# Tuning an antibody Fv against a glyoxalase-like domain protein

The target, a glyoxalase-like domain-containing protein from Micrococcales: MQQITTVSTFVPAANEDGMQSQLRRIAERDVDLSGLARGGWALAHTATIPGPEGVMFVDTLTRTES

The starting antibody Fv: VH: QVQLVQSGAEMKKPGSSVKVSCKASGGSVNRFAIDWVRQAPGQGLEWMGGIFPGYDIFKYAEKFQGRLTITADRATNTAYMELSSLRFEDTAIYYCARPASRSFFNAALKYWGQGTLVTVSS VL: DIVMTQSPLSLPVTPGEPASISCRSNQSLVDGDGINLLNWYLQRPGQSPQVLIYFASFRAPGVPDRFSGSGSGTDFTLKISRVEAEDVGVYYCMQSNYDTATFGPGTKVDIK

In silico complex, binder last:
């Protein structure tokens, strides 16, 4: 049986703090996806939802139930 | 408001077990990791293990393999740790902690419980 | 097993002076994407630990900019540009790979 989940990450647009906020959120997403992959989750799809304050990343992952 | 509230202090004898609860508010226990960290008197912090119930992720420090069990109860929004075969050196304050966001592996533990003193003595 | 060390273990400082704390691991903490899986915490007397820095160099929200982290791989540094009285406590580095986490032994910072 295949399990499905999503991970949502908001990456803000560059602002007066520069790219530190963007890089921080990207790093958090990268580590979480890598860790989920080690737990058997496969990244199936990434959708992006652009908006005036940044981009929402919606990652769909699947895993075969063990 | 995010809060982690732990069960009260415990007095235990060597060889017995202890179960410490960590009730979360301000979010479902299924949506974030809960880690357990202890601190013996006058000593540093020691990571014991963690759970992310929503993804069936369970992690245990090698030192505690076989005697530490971490669980979560979604109905009561409470995480638990159970440490068996207690020894005198298990005397410590036990903390539960969680990250600020839905983070599984970055271990940036922002919210901490108040701590639970477990004393192991004869 | 990942082993973390810190130096110095005790650091007396005068308010207004800089402070620097070193953290070393026996294995590289860089993941496949170049991210350093190293965090810094402060535990003030009688309090629960507080996260200061994660991924070696990113300050946690609300942490003053006098705190900065640097380093990569096995060698990491926490700097306090001008120590204030509220900075007293024990500073811990912590690695967190995908399997386990490990704290360093701590560095006690005291005001002279």
């Amino acid at each position: 049986m295949q399990q499905i989940t999503t991970v949502s990450t908001f990456v803000p647009a560059a602002n007066e703090d520069g790219m530190q906020s963007q890089l921080r959120r990207i790093a958090e997403r990268d580590v979480d996806l890598s860790g989920l992959a080690r737990g058997g989750w496969a990244l199936a799809h990434t959708a992006t939802i652009p908006g005036p304050e940044g981009v929402m990343f919606v990652d769909t992952l699947t895993r075969t139930e063990s | 408001q995010v809060q982690l509230v732990q069960s009260g202090a415990e007095m235990k004898k060597p060889g017995s077990s202890v179960k410490v609860s960590c009730k979360a508010s301000g979010g479902s226990v299924n949506r974030f990791a809960i880690d357990w960290v202890r601190q013996a008197p006058g000593q540093g912090l020691e990571w014991m293990g963690g759970i992310f119930p929503g993804y069936d992720i369970f992690k245990y420090a090698e030192k505690f393999q076989g005697r530490l069990t971490i669980t979560a109860d979604r109905a009561t929004n409470t995480a638990y740790m159970e440490l068996s075969s207690l020894r005198f050196e298990d005397t410590a304050i036990y903390y539960c902690a969680r990250p600020a966001s839905r983070s599984f592996f970055n271990a940036a533990l922002k919210y901490w419980g108040q701590g639970t003193l477990v004393t192991v003595s004869s | 097993d990942i082993v973390m060390t810190q130096s110095p273990l005790s650091l007396p400082v005068t308010p207004g002076e800089p402070a620097s704390i070193s953290c070393r691991s026996n294995q590289s903490l860089v993941d496949g994407d170049g991210i350093n899986l190293l965090n810094w915490y402060l535990q003030r007397p009688g309090q629960s630990p507080q996260v200061l820095i994660y991924f070696a160099s990113f300050r946690a929200p609300g942490v003053p900019d006098r705190f900065s982290g640097s380093g990569s791989g096995t060698d990491f540094t926490l700097k306090i540009s001008r120590v204030e009285a509220e900075d007293v406590g024990v500073y811990y580095c912590m690695q967190s790979n995908y399997d386990t986490a490990t704290f360093g032994p701590g560095t006690k910072v005291d005001i002279k």

The site is mostly helical, running from R24 to G39, with nonpolar side chains (A27, V31, L36) among charged ones (E28, D30, D32, R38). Beside it lie the loop residue W41 and the strand residues Q3, T5, V7 and R63.

Numbering is sequential along each chain. Antibody residues carry a VH or VL label, and unlabelled residues belong to the target. Each step modifies the incumbent, the best design so far. Every structure and change in binding described here is computed, not measured.

## Step 1: VH Y55H/F105I

VH Y55 in CDR-H2 rests against T5, L36 and W41, while VH F105 in CDR-H3 covers G35 and L36. With both replaced, predicted affinity is about the same, and the starting design stays.

The histidine hydrogen-bonds to T5 but loses W41, and the isoleucine finds no lasting contact. New hydrogen bonds from CDR-H3 to D32 may offset the lost packing.

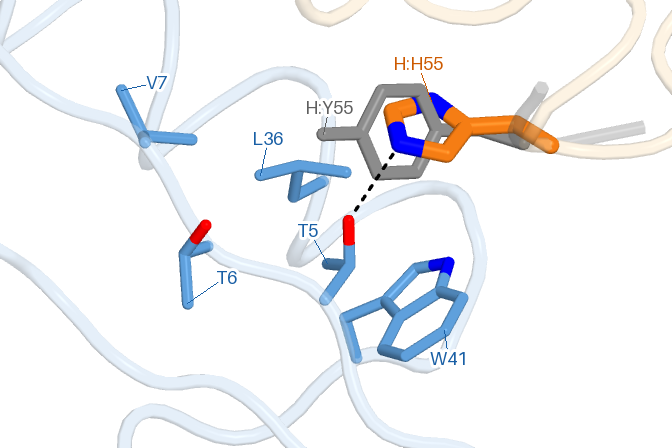
VH Y55H near T5, L36 and W41, with the old side chain gray, the new one orange and target residues blue. Throughout, dashed lines are the polar contacts of just the one model drawn; the text counts only contacts that most of the models share.

## Step 2: VH F104K/F105S

VH F104 lies against D32 and L36, with a backbone hydrogen bond to D32, and VH F105 covers G35 and L36. The variant scores level with the incumbent and is set aside.

The lysine leans on V31 and D32, while the serine has no steady partner. Neither ring seems essential in this background.

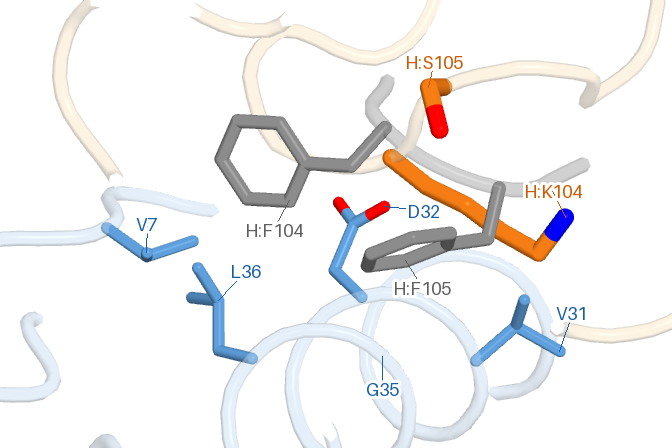
VH F104K/F105S beside V31, D32, G35 and L36.

## Step 3: VH D56G and VL D33K

VH D56 forms a salt bridge with R63, and VL D33 in CDR-L1 sits near the like-charged D30. The pair gives a better predicted binder, which becomes the incumbent.

The lysine lies against D30, plausibly relieving repulsion. The glycine gives up the salt bridge, but VH Y55 gains a backbone hydrogen bond to W41 and VH I57 reaches G39. Either replacement could be responsible.

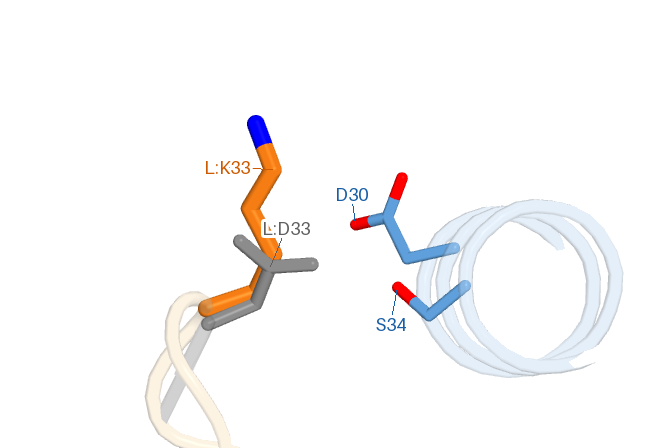
VL D33K near D30 and S34.

## Step 4: VH G56Y/A100R and VL Y98F

VH G56 grazes R63, VH A100 has no steady contact, and VL Y98 in CDR-L3 spans V31, S34, G35 and R38. This combination scores below the incumbent and is dropped.

The tyrosine reaches Q3 and R63, and the phenylalanine keeps the old ring's partners. The arginine lands near R24 and R25, making charge repulsion a possible cause.

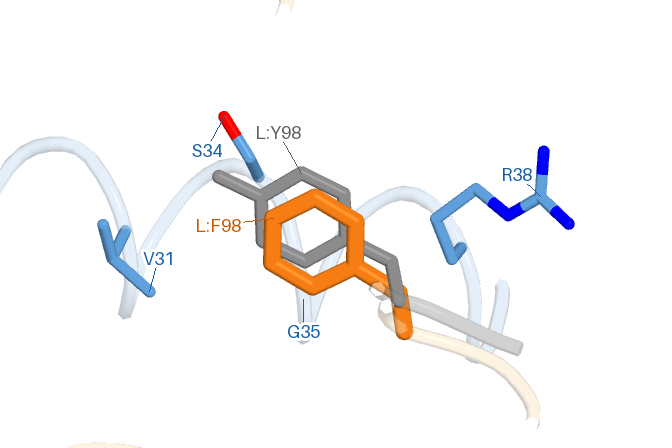
VL Y98F against V31, S34, G35 and R38.

## Step 5: VH A100R and VL D31F

Neither VH A100 nor VL D31 holds a lasting contact with the target. Predicted affinity is lower with these replacements, so the incumbent stays.

The phenylalanine settles over D30, V31 and S34, while VL I35 loses V31. The arginine finds no partner. It is common to this loss and the previous one, though the contacts here do not explain why it would hurt.

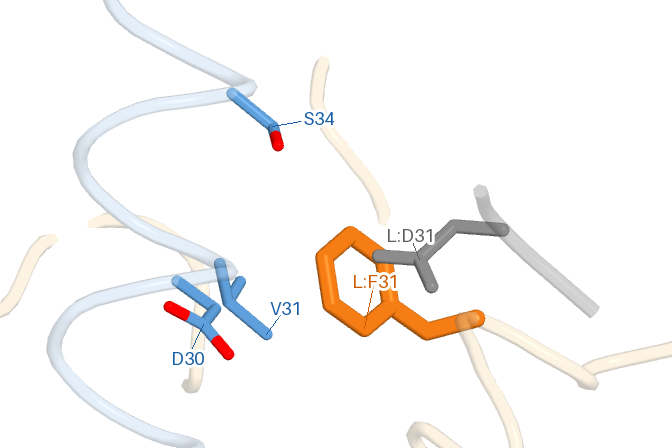
VL D31F beside D30, V31 and S34.

## Step 6: VH Y55R and VL Y98H

VH Y55 touches T5, L36 and W41, with backbone hydrogen bonds to W41 and R63. VL Y98 covers V31, S34, G35 and R38. The result is a poorer predicted binder and is not kept.

The histidine retains its predecessor's partners. The arginine gains a salt bridge to D32 but loses T5, W41 and R63, and VH I57 leaves G39. One ion pair may not repay that loosening of CDR-H2.

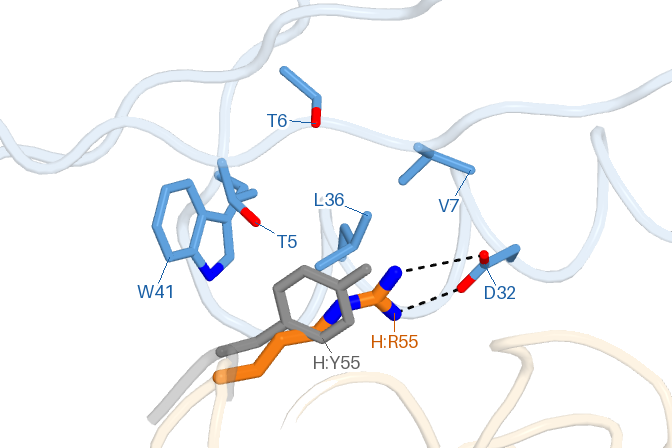
VH Y55R among T5, D32, L36 and W41.

## Step 7: VH G56L and VL L37V

VH G56 only brushes R63, as VL L37 does V31. The variant scores below the incumbent and is discarded. Its placement on the target is too uncertain for contacts to explain the loss.

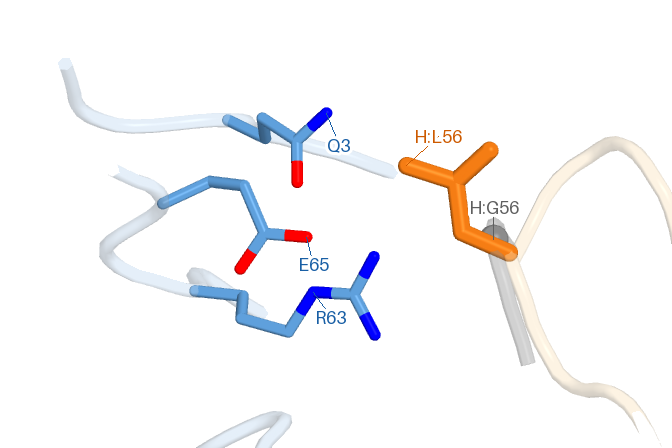
VH G56L near Q3, R63 and E65.

## Step 8: VH Y55F/F105Q and VL F55A

VH Y55 sits against T5, L36 and W41, VH F105 has no steady contact in the incumbent, and VL F55 in CDR-L2 covers A27, E28 and V31. Predicted affinity is far lower, and the incumbent stands.

No reliable pose emerges. Shrinking VL F55 to alanine would uncover part of the helix, a plausible cost, but three replacements share the result.

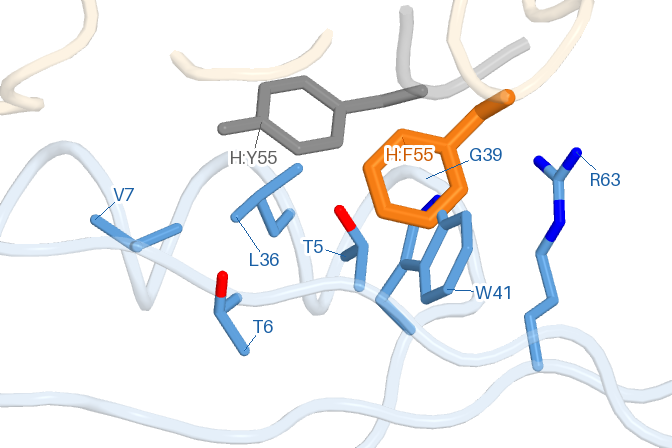
VH Y55F near T5, L36, W41 and R63, with the variant overlaid on the earlier design's pose.

## Step 9: VH Y55F and VL F58Y/D99E

VH Y55 contacts T5, L36 and W41, VL F58 leans on R24, and VL D99 forms a salt bridge with R38. Together the replacements make a poorer predicted binder, which is dropped.

Each is chemically conservative, yet the complex can no longer be modelled with confidence, leaving the cause open.

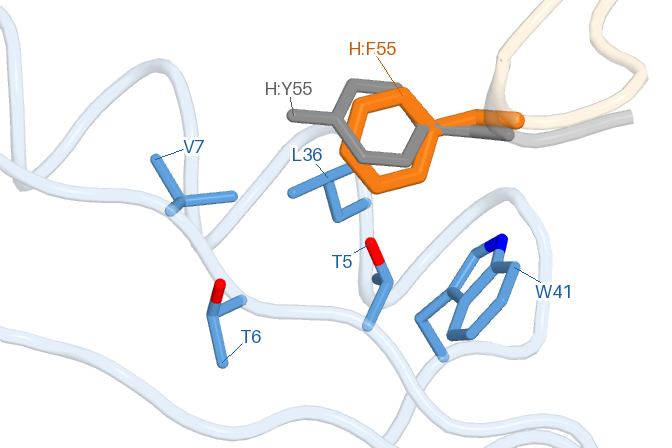
VH Y55F beside T5, L36 and W41.

## Step 10: VH S103G and VL F55P/Y98F

VH S103 makes a backbone hydrogen bond to D32. VL F55 covers A27, E28 and V31, and VL Y98 spans V31, S34, G35 and R38. This design scores far below the incumbent and goes no further.

The pose is uncertain. Proline removes an aromatic face and constrains the backbone, so VL F55P is a reasonable suspect.

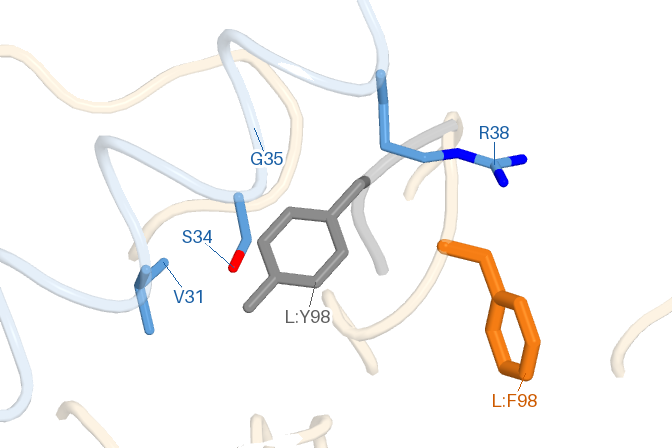
VL Y98F near V31, S34, G35 and R38, with the variant superimposed on the earlier design's pose.

## Step 11: VH F105S and VL I35F

VH F105 lacks a steady partner, while VL I35 nestles against A27 and V31. Predicted affinity is lower, and neither replacement is kept.

There is no trustworthy pose to inspect. The serine was tolerated in step 2, which hints that the bulkier ring at VL 35 fits poorly.

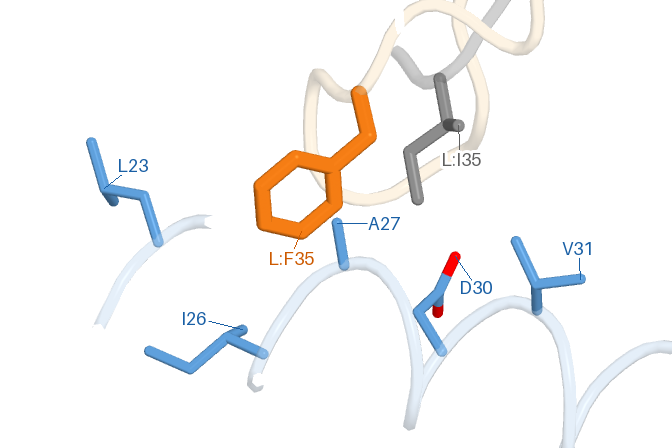
VL I35F near A27, D30 and V31.

## Step 12: VL F55N/Y98S

VL F55 and VL Y98 flank V31, the first also touching A27 and E28, the second S34, G35 and R38. The variant is a far poorer predicted binder and is rejected.

It has no dependable pose. Small polar side chains probably cannot cover the helix as the two rings do.

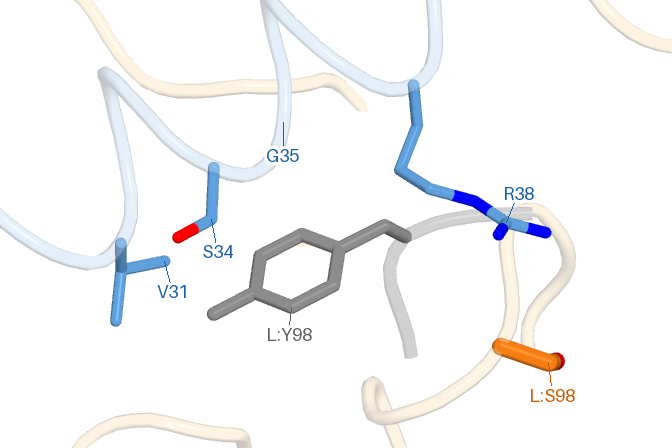
VL Y98S near V31, S34, G35 and R38, with the variant placed on the earlier design's pose.

## Step 13: VH F105Y and VL L37V

VH F105 has no lasting contact, and VL L37 just reaches V31. The pair scores below the incumbent, which remains.

The tyrosine touches G35, but the shorter valine loses V31. VL L37V also features in step 7, so the leucine may matter more than its light contact suggests.

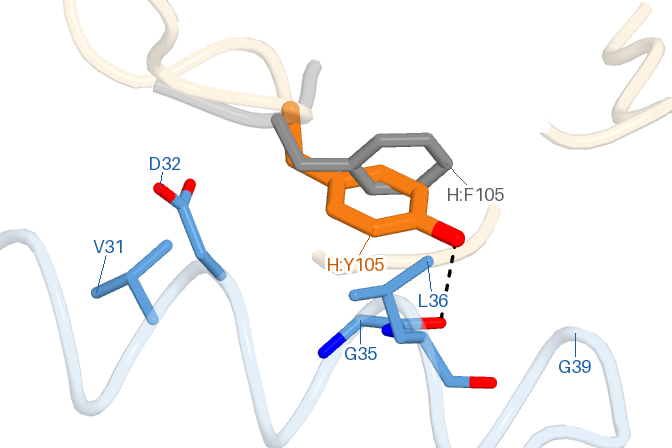
VH F105Y near D32, G35 and L36.

## Step 14: VH G56E and VL I35K/D99R

VH G56 skims R63, VL I35 touches A27 and V31, and VL D99 pairs with R38. Predicted affinity is far lower, and the variant is dropped.

Without a reliable pose, chemistry is the only guide. The lysine would put charge on a nonpolar patch, and the arginine would face the like-charged R38.

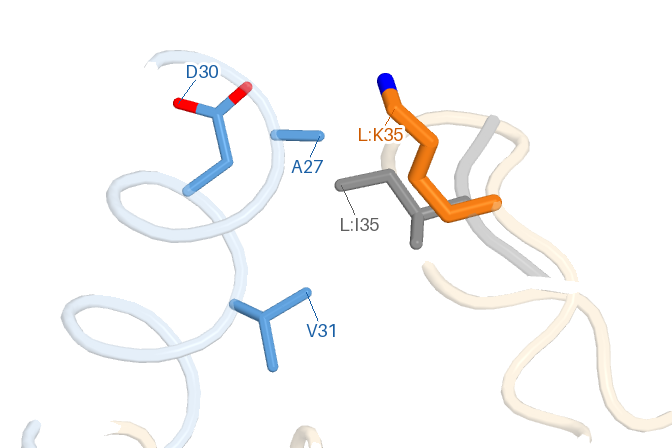
VL I35K beside A27, D30 and V31.

## Step 15: VH G56Y/S101R/F104S

VH G56 grazes R63, VH S101 has no steady partner, and VH F104 hydrogen-bonds to D32 through its backbone. This variant scores above the incumbent and takes its place.

The arginine forms salt bridges with E28 and D32, a good match for this acidic stretch. The tyrosine lies against Q3 and R63. The serine hardly reaches D32, but VH F105 now bonds to it through the backbone and covers G35 and L36. The salt bridges are an appealing explanation, though no variant isolates them.

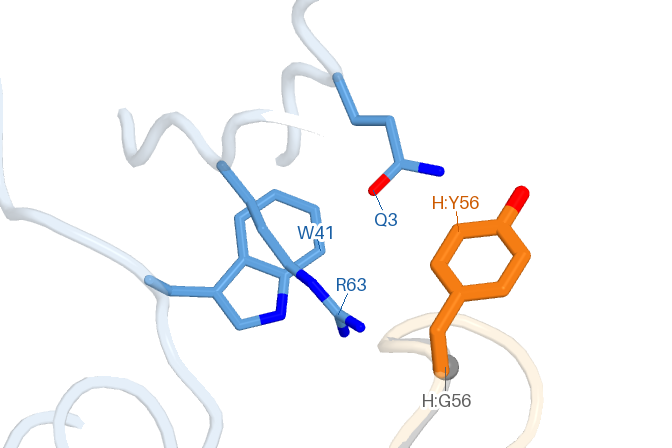
VH G56Y near Q3, W41 and R63.

## Step 16: VH F105I and VL D99T

VH F105 now contacts D32, G35 and L36, and VL D99 still pairs with R38. With both replaced, the design is a poorer predicted binder and is not kept.

The isoleucine retains only L36, and the threonine loses the salt bridge. Either loss could account for the decline.

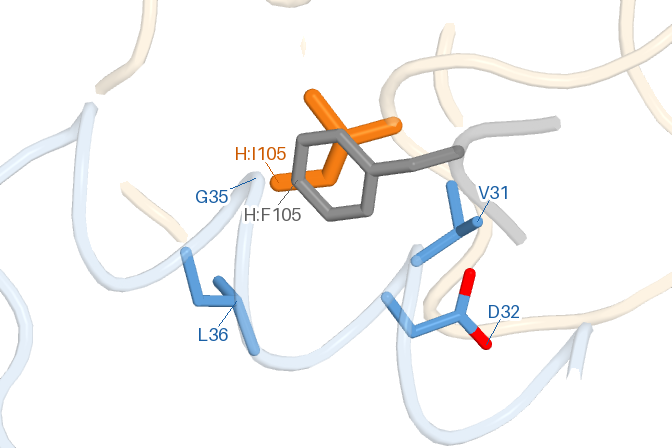
VH F105I beside D32, G35 and L36.

## Step 17: VL D31F/Y98F

VL D31 barely reaches V31, while VL Y98 spans V31, S34, G35 and R38. Predicted affinity is higher, and this design becomes the incumbent.

VL F31 covers D30, V31 and S34, probably adding buried surface and removing an acid near D30. VL F98 keeps the tyrosine's partners, although VL I35 loses V31 and VL Y54 loses R24. Each replacement previously lost alongside VH A100R, which adds to the suspicion of that arginine, though the background has since changed.

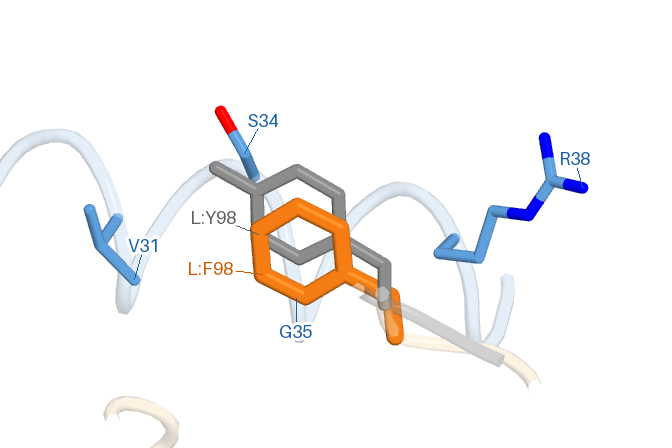
VL Y98F over V31, S34, G35 and R38.

## The resulting design

The best design overall: VH: QVQLVQSGAEMKKPGSSVKVSCKASGGSVNRFAIDWVRQAPGQGLEWMGGIFPGYYIFKYAEKFQGRLTITADRATNTAYMELSSLRFEDTAIYYCARPARRSSFNAALKYWGQGTLVTVSS VL: DIVMTQSPLSLPVTPGEPASISCRSNQSLVFGKGINLLNWYLQRPGQSPQVLIYFASFRAPGVPDRFSGSGSGTDFTLKISRVEAEDVGVYYCMQSNFDTATFGPGTKVDIK

It carries VH D56Y/S101R/F104S and VL D31F/D33K/Y98F. It is a far better predicted binder than the start, with moderate confidence in the modelled interface.

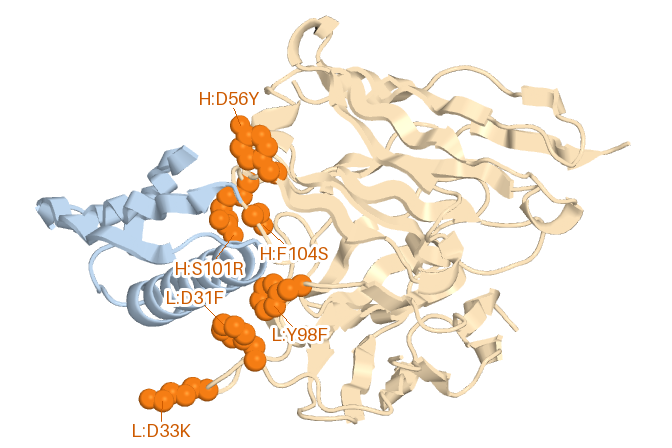
The final complex, with the target pale blue, the binder pale orange and side chains that differ from the start as orange spheres.

## What this target wants

The predictions favor nonpolar cover around V31, with rings at VL 31, 55 and 98, leucine at VL 37 and isoleucine at VL 35 beside A27. Every variant replacing VL F55 scores far lower, although other replacements always accompany it. On the VH side, the favored arrangement has Y55 against T5, L36 and W41, Y56 against Q3 and R63, and F105 over G35 and L36, though that last ring appears dispensable early on.

Charge is favored where it meets its opposite: arginine at VH 101 for E28 and D32, aspartate at VL 99 for R38, and possibly lysine at VL 33 near D30. The predictions argue against arginine at VH 100, bulk or charge at VL 35, giving up the R38 salt bridge, and replacing the VL rings with small side chains.